Mutating a nanobody against a Nitrospirota response regulatory domain

The starting design is a nanobody (VHH) that sits mainly on the loops of a response regulatory domain-containing protein from Nitrospirota. Every structure and outcome here comes from computation, with nothing measured in an assay. Residues are numbered sequentially along each chain, not by an antibody scheme.

Target: MSPVTNGKGAVLLIVEDDREMRSLLCDEFCGMGYQLREARDGDEAFLSVLQSVPDAILTDLRMPAGGDDYVSRLRTVAPQCPIVVMTAFGDARLKAQVLKAGANAYFDKPVHIAELKNCVQQLLNHGPGAEGR

Starting design: EVQLQESGGGLVQAGGSLRLSCAASGRTISDYTTGWFRQAPGKEREFVAEIKKRTGYTYYADSVKGRFTISRDNAKNTVYLQMNSLKPEDTAVYYCAAINLRLDGNLYWGQGTQVTVSS

A model of the two together, with the target as the first chain:
């Protein structure tokens, strides 16, 4: 990967209730120079964003206090923050609902990690509202 | 790798009940987040229910909330879908799926079991 050379430690909030998956994601993005914040569910994520809006959010949906209502709430308090959703058991209806609720990108698990990294970098380089892929 | 085999499908009248089973072999099912999907002829596959590997939390599609229950029996290495108050629109092939990205990063599917709800 030939990422942006900023190395500035942009803050990425990773929201995932599975400890092992959350640790994997943190390792992958820490290696790219992100400063990581973690949340285990939608309530923790929402409170974290209220305290300080991160530069981007990478989140699962099926967790306590999750779902597309959660995405809408995040968008309300962080109007310009990129939101990338991943979920293991998604379908076309869920994808459409999540994008309508304010997510900038959606991935089914298992995810090609390189694509996920590129997506987050692209959103950070172009800011909120940039056309994702 | 884990292999999944669904069973328990059949023909049932509207308002009836069925219990689907997803028996796992090769690996321990409790190491996986497990879910059910369904697909009616000519329609896209849709999510039905999920049970998380570690927390055991359950999640349901809106169309089945209150009628369907997912559960896991670790001693039998089996995940169940209890389907109550069945409607003709529940008619579909039901598939079991399992995932654990920490172990192998793959999504495993069963072969499916037919559920037909007659009015």
């Amino acid at each position: 990967m030939s990422p942006v050379t900023n190395g500035k430690g942009a803050v990425l909030l990773i929201v995932e209730d599975d400890r092992e998956m959350r640790s994997l994601l943190c390792d992958e993005f820490c290696g790219m120079g992100y400063q990581l914040r973690e949340a285990r569910d939608g309530d923790e994520a929402f409170l974290s964003v209220l305290q300080s809006v991160p530069d981007a959010i990478l989140t699962d949906l099926r967790m306590p206090a999750g779902g597309d209502d959660y995405v809408s709430r995040l968008r309300t308090v962080a109007p310009q923050c990129p939101i990338v959703v991943m979920t293991a058991f998604g379908d076309a209806r869920l994808k459409a609902q999540v994008l309508k609720a304010g997510a900038n990108a959606y991935f089914d698990k298992p995810v090609h990690i390189a694509e996920l990294k590129n997506c987050v970098q692209q959103l950070l380089n172009h800011g909120p509202g940039a056309e994702g892929r | 790798e884990v292999q999944l085999q669904e069973s328990g499908g059949g023909l049932v009248q509207a308002g009836g009940s069925l219990r689907l089973s997803c028996a796992a072999s090769g690996r321990t099912i409790s190491d996986y987040t497990t879910g059910w999907f369904r697909q009616a002829p000519g329609k896209e596959r849709e999510f039905v229910a999920e049970i998380k590997k570690r927390t055991g939390y359950t999640y349901y599609a809106d169309s089945v909330k209150g009628r369907f229950t997912i559960s896991r029996d670790n001693a039998k290495n089996t995940v169940y879908l209890q389907m109550n108050s069945l409607k003709p629109e529940d008619t579909a092939v039901y598939y079991c799926a399992a995932i654990n990205l920490r172990l192998d990063g793959n999504l495993y599917w069963g072969q499916g079991t037919q559920v037909t709800v007659s009015s």

Target F89 is surrounded by binder T33 in CDR1, F37 and F47 in the framework, E50 in CDR2, and A97, I99 and L107 in CDR3. Target R62 forms a salt bridge with binder E50 and lies against F47, K52 and Y59. Two CDR2 lysines meet an acidic patch, K52 pairing with target D17 and D60, and K53 with target D18 and E20. Each step mutates the reference, meaning the best design so far, and is compared with it.

In step 1 we introduce T55->I in CDR2 and L101->I in CDR3, and what we see is looser predicted binding. Position 55 has no consistent contact with the target as either residue. Binder L101 only grazes target M21 and K109, while I101 rests more fully against K109. These contacts do not explain the loss, and neither mutation can be singled out. The starting design remains the reference.

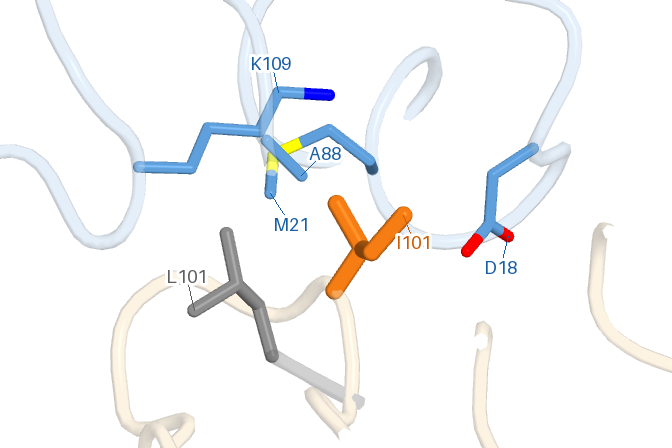
L101->I near target D18, M21, A88 and K109, with the old binder laid onto the new pose, the old side chain gray, the new one orange and target residues blue. In every panel, a dashed line is a polar contact in that particular model; the text follows the consensus of the predictions, so the two can differ.

If E50->T is introduced into CDR2 in step 2, binding is predicted to weaken sharply. Binder E50 lies against target R62 and F89 and pairs with the arginine's charge, whereas the variant cannot be placed reliably on the target. Threonine is shorter and neutral, so it probably leaves R62 without its partner and opens a gap beside F89. We keep E50.

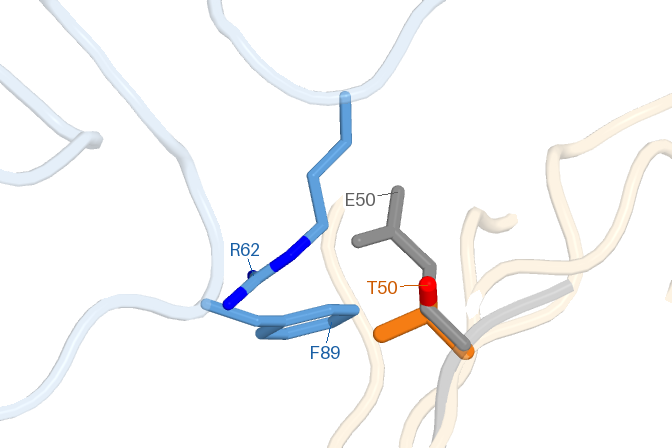
E50->T laid onto the earlier design's pose, with target R62 and F89.

The binder bearing Y57->L in CDR2 and I99->D in CDR3, step 3, is predicted to outperform the reference. L57 touches target P64 as the tyrosine does. Binder I99 contacts target A88, F89, K109 and P110, and D99 keeps F89 and K109 while adding a salt bridge to that lysine. Binder N100 and R102 also gain backbone hydrogen bonds with K109, and L103 reaches target M86, although A97 eases away from F89. Pairing the lysine's charge plausibly helps seat CDR3, but this step cannot divide the credit between the mutations. Both go into the new reference.

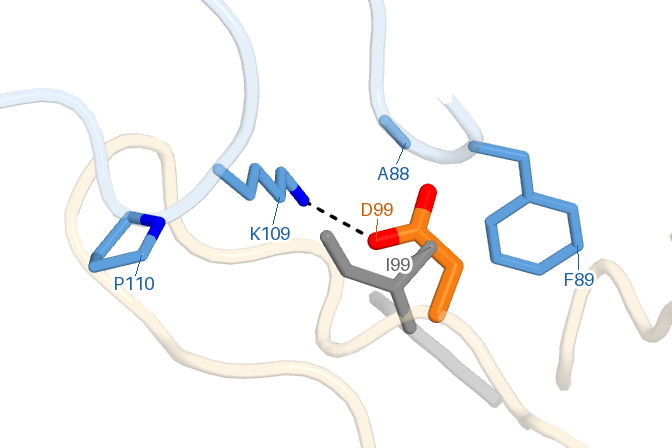
I99->D with target A88, F89, K109 and P110.

If we introduce K52->N in CDR2 and D99->V in CDR3, as step 4, we see much looser predicted binding. In the reference, K52 bridges to target D17 and D60, lies along R62 and hydrogen bonds to its backbone, while D99 pairs with target K109. The variant has no dependable pose. Removing charge pairs from two loops at once is a likely cause, with each mutation's share unknown. Neither is kept.

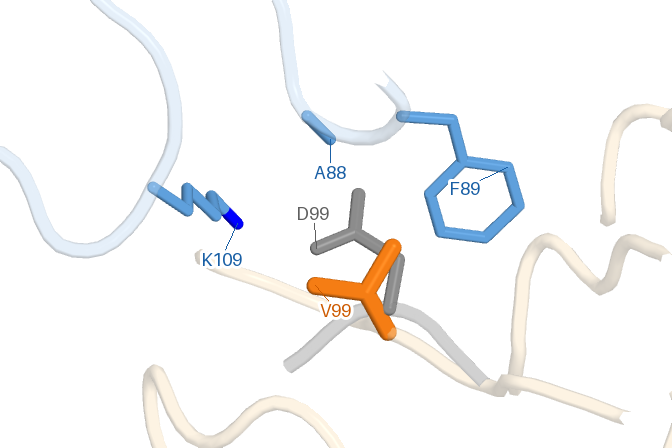
D99->V laid onto the earlier design's pose, with target A88, F89 and K109.

When E50->W is introduced in step 5, binding is expected to weaken greatly. No convincing arrangement of the complex emerges. Tryptophan could in principle stack with target R62 or F89, but it cannot replace the glutamate's salt bridge and may crowd the site. Both a small and a large neutral residue fare badly here, which points to a need for the acid. E50 stays.

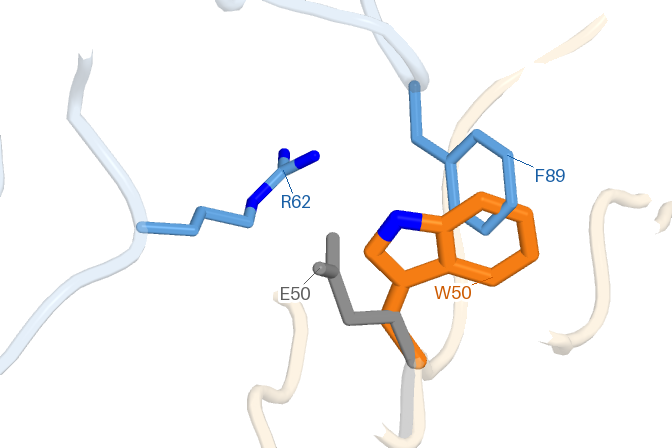
E50->W laid onto the earlier design's pose, beside target R62 and F89.

In step 6, the binder bearing D99->T is predicted to underperform the reference. T99 still touches target F89 but gives up the salt bridge and packing with K109. Binder N100 and R102 lose their backbone hydrogen bonds with that lysine, L103 leaves target M86, and A97 returns to F89. Because L57 is still present, this suggests that the aspartate supports the wider CDR3 contacts gained in step 3. The reference is unchanged.

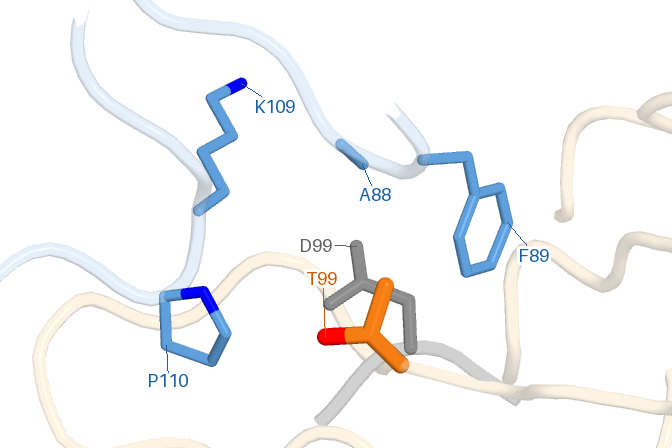
D99->T with target A88, F89, K109 and P110.

If we introduce R102->W in CDR3 for step 7, we see steady predicted binding. Both residues make a backbone hydrogen bond with target K109, which may be why such different side chains are tolerated. Binder N100 loses its own backbone bond with K109 and L103 loses contact with target M86, at no evident cost. With no clear gain, we keep R102.

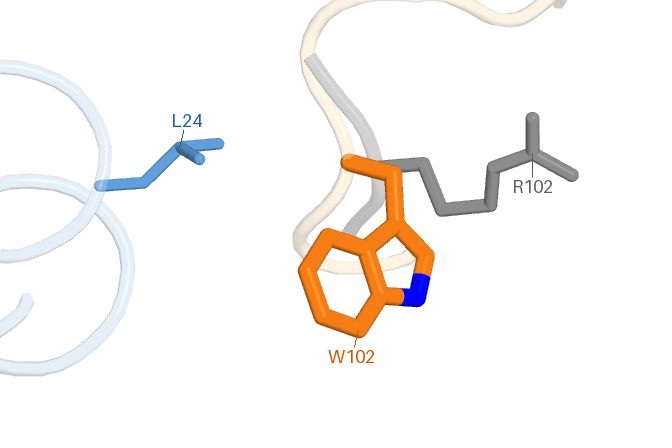
R102->W with target L24.

If D99->V is introduced alone, in step 8, binding is predicted to weaken. Like threonine, valine keeps target F89 but has no charge to offer K109. The backbone bond from binder R102 to K109 and the contact of L103 with target M86 disappear, while A97 regains F89. The loss is milder than in step 4, which suggests that K52->N adds damage of its own there. D99 stays.

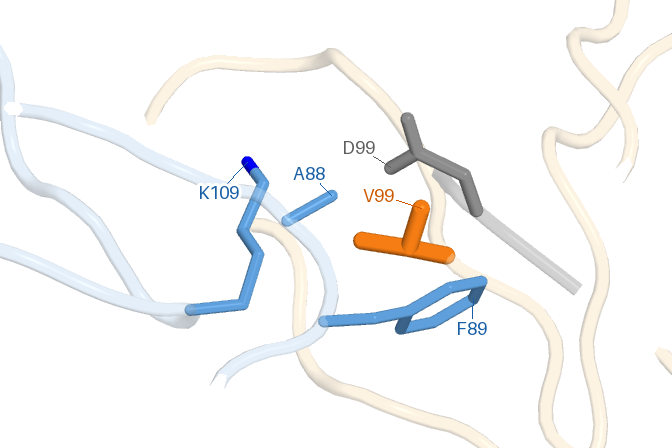
D99->V with target A88, F89 and K109.

The binder bearing L103->I in CDR3, step 9, is computed to outperform the reference. Leucine contacts target L25, M86, V111 and I113, whereas isoleucine lies against L24, L25, E28 and I113, all in helices. Elsewhere, binder R54 gains a salt bridge with target E20, D104 meets target V111, and N100 trades its backbone hydrogen bond with K109 for one through the side chain. Branching closer to the backbone may fit this largely hydrophobic surface better and shift the neighbouring residues. I103 joins L57 and D99 in the reference.

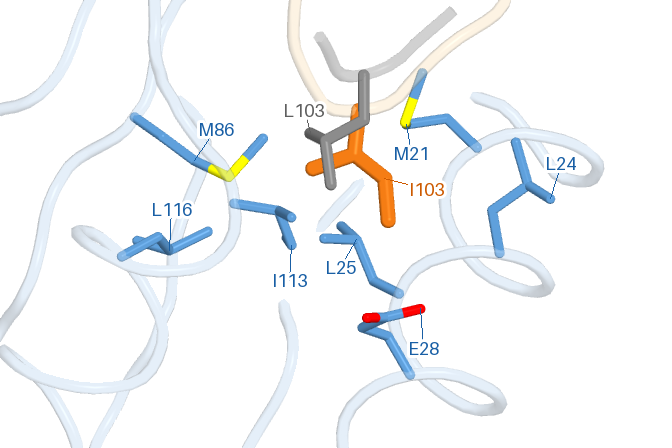
L103->I with target M21, L24, L25, E28, M86, I113 and L116.

In step 10 we introduce R54->D in CDR2 and A97->F in CDR3, and see far looser predicted binding. Binder R54 pairs with target D18 and E20 in the reference, and A97 only brushes F89. The variant finds no reliable placement. An aspartate would probably be repelled by the acidic patch, and a phenylalanine could crowd the space around F89, so either or both may be responsible. Both are dropped.

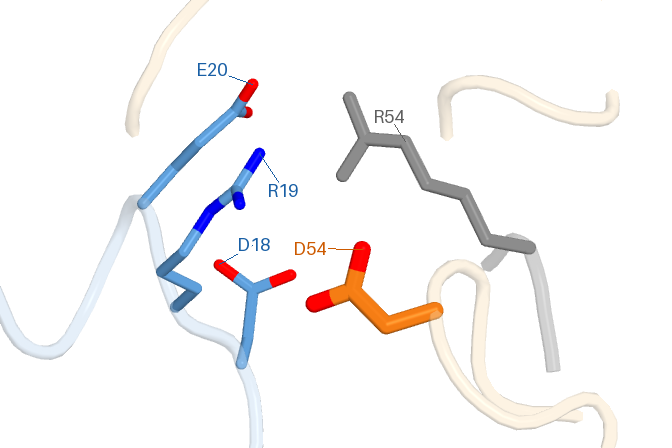
R54->D laid onto the earlier design's pose, with target D18, R19 and E20.

If L107->I is introduced into CDR3 in step 11, modelled binding weakens greatly. Leucine touches target A88, F89 and K109, and isoleucine keeps only the latter two. Three polar links also go, from binder K53 to target D18, Y59 to the M63 backbone, and N100 to K109. New packing of binder A97 on F89 and D99 on K109, and a backbone bond between I103 and target V111, do not compensate. The altered branching may shift how the whole binder sits, though the local change hardly explains so large a loss. We keep L107.

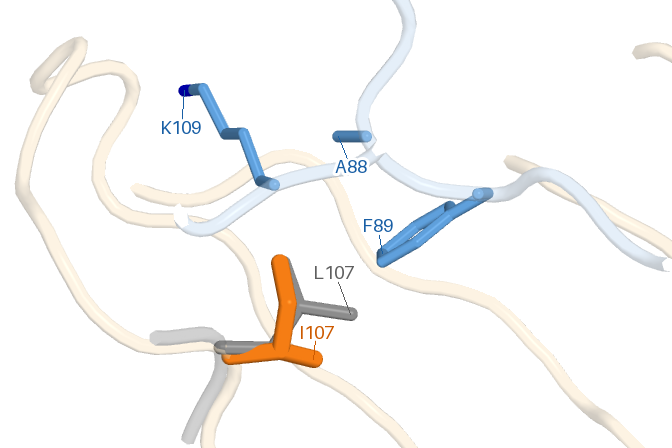
L107->I with target A88, F89 and K109.

In step 12, the binder bearing A98->P and R102->W, both in CDR3, is predicted to fall far below the reference. Beforehand, A98 makes only glancing contact with target F89 and R102 has its backbone bond with K109. Afterwards the pose is too uncertain to read. Proline removes a backbone hydrogen bond donor and could distort the base of the loop. It is the likelier culprit given step 7, although that test of R102->W uses an earlier reference. Neither mutation is carried forward.

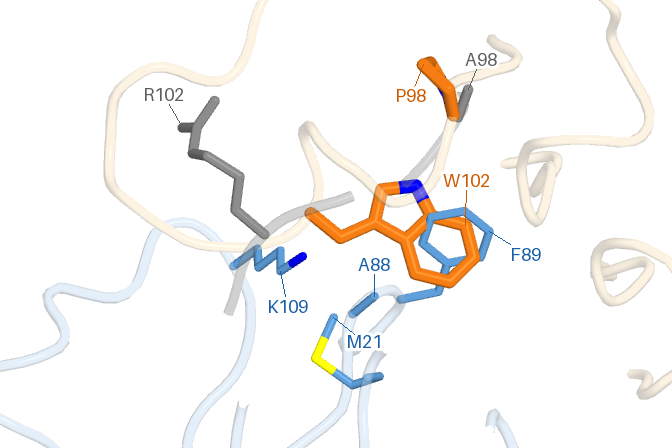
R102->W and A98->P laid onto the earlier design's pose, with target M21, A88, F89 and K109.

If we introduce Y59->R in CDR2 as step 13, we see much looser computed binding. The tyrosine lies against target R62 and M63 and hydrogen bonds to the M63 backbone. With arginine, the binder has no well-defined position. The mutation removes the aromatic ring and would put a positive charge beside R62, both plausible penalties. Y59 stays.

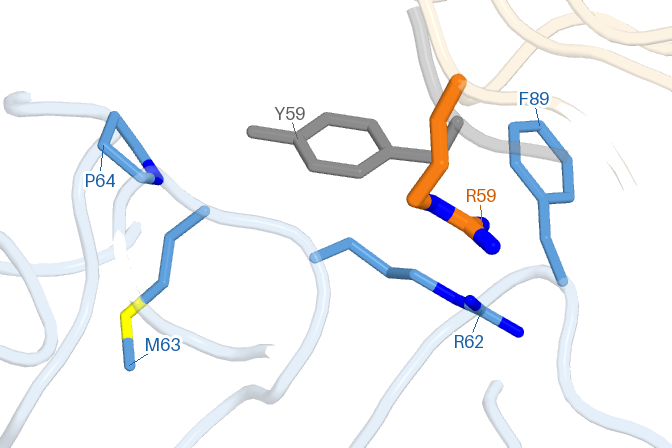
Y59->R laid onto the earlier design's pose, with target R62, M63, P64 and F89.

When D99->Q is introduced in step 14, binding is expected to weaken sharply. In this reference, D99 touches target A88 and F89 and forms its salt bridge with K109, while the variant yields no trustworthy pose. Glutamine is polar but longer and uncharged. Taken with threonine and valine, it suggests that hydrogen bonding or packing cannot stand in for the negative charge. We keep D99.

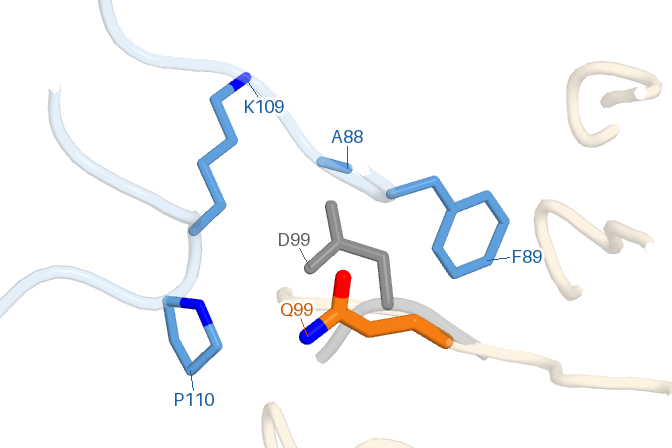
D99->Q laid onto the earlier design's pose, with target A88, F89, K109 and P110.

The binder bearing L107->F, step 15, is predicted to underperform the reference. Phenylalanine touches the same target residues as leucine, A88, F89 and K109, so the differences lie elsewhere. Binder A97 and D99 gain packing on F89 and K109 respectively, and N100 returns to a backbone bond with K109, but I103 loses target E28 and D104 loses target V111. The larger ring may nudge CDR3 out of place. L107 is retained.

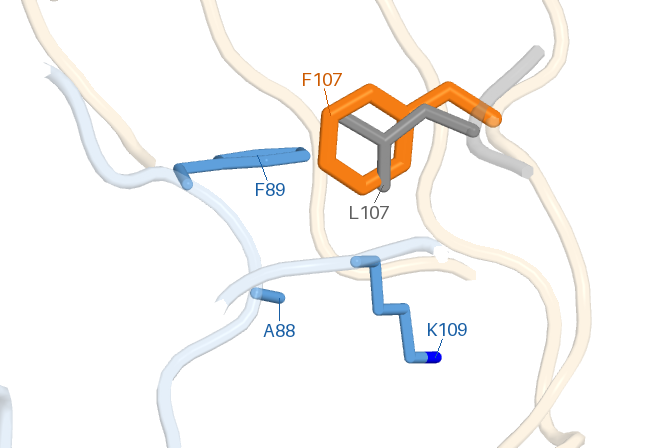
L107->F with target A88, F89 and K109.

The best design overall is the one from step 9, carrying Y57->L, I99->D and L103->I. It is predicted to bind far better than the starting design, and its interface is modelled with confidence.

Final design: EVQLQESGGGLVQAGGSLRLSCAASGRTISDYTTGWFRQAPGKEREFVAEIKKRTGLTYYADSVKGRFTISRDNAKNTVYLQMNSLKPEDTAVYYCAADNLRIDGNLYWGQGTQVTVSS

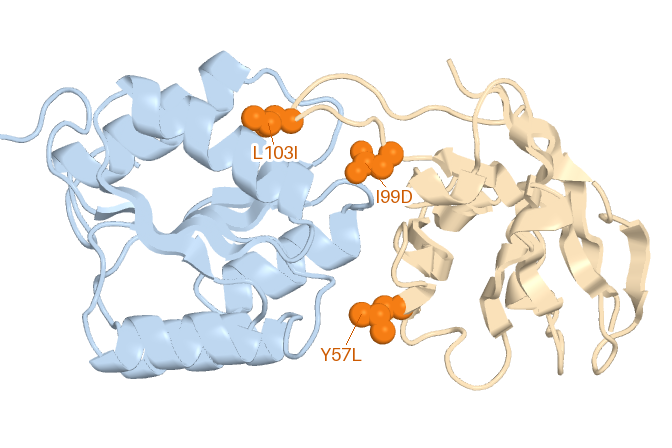
The whole final complex, with the target pale blue, the binder pale orange and the side chains that differ from the start as orange spheres.

The predictions favor a binder that encloses target F89 and matches the charges around it. Binder T33, F37, F47 and L107 line the F89 site, with leucine preferred at 107 over both isoleucine and phenylalanine. Target R62 is best served by a glutamate at binder position 50 and a tyrosine at 59, and target K109 by an aspartate at 99, backed by hydrogen bonds from N100 and R102. Basic side chains at 52, 53 and 54 complement target D17, D18, E20 and D60, although none is tested alone. Isoleucine at 103 suits the helical surface around target L24, L25 and I113, while position 102 appears more forgiving.

The predictions argue against neutralizing binder position 50 or 99, placing a positive charge at 59, or reshaping L107. With less certainty, since these mutations come in pairs, they also disfavor losing the lysine at 52, an acid at 54, a bulky ring at 97 and a proline at 98.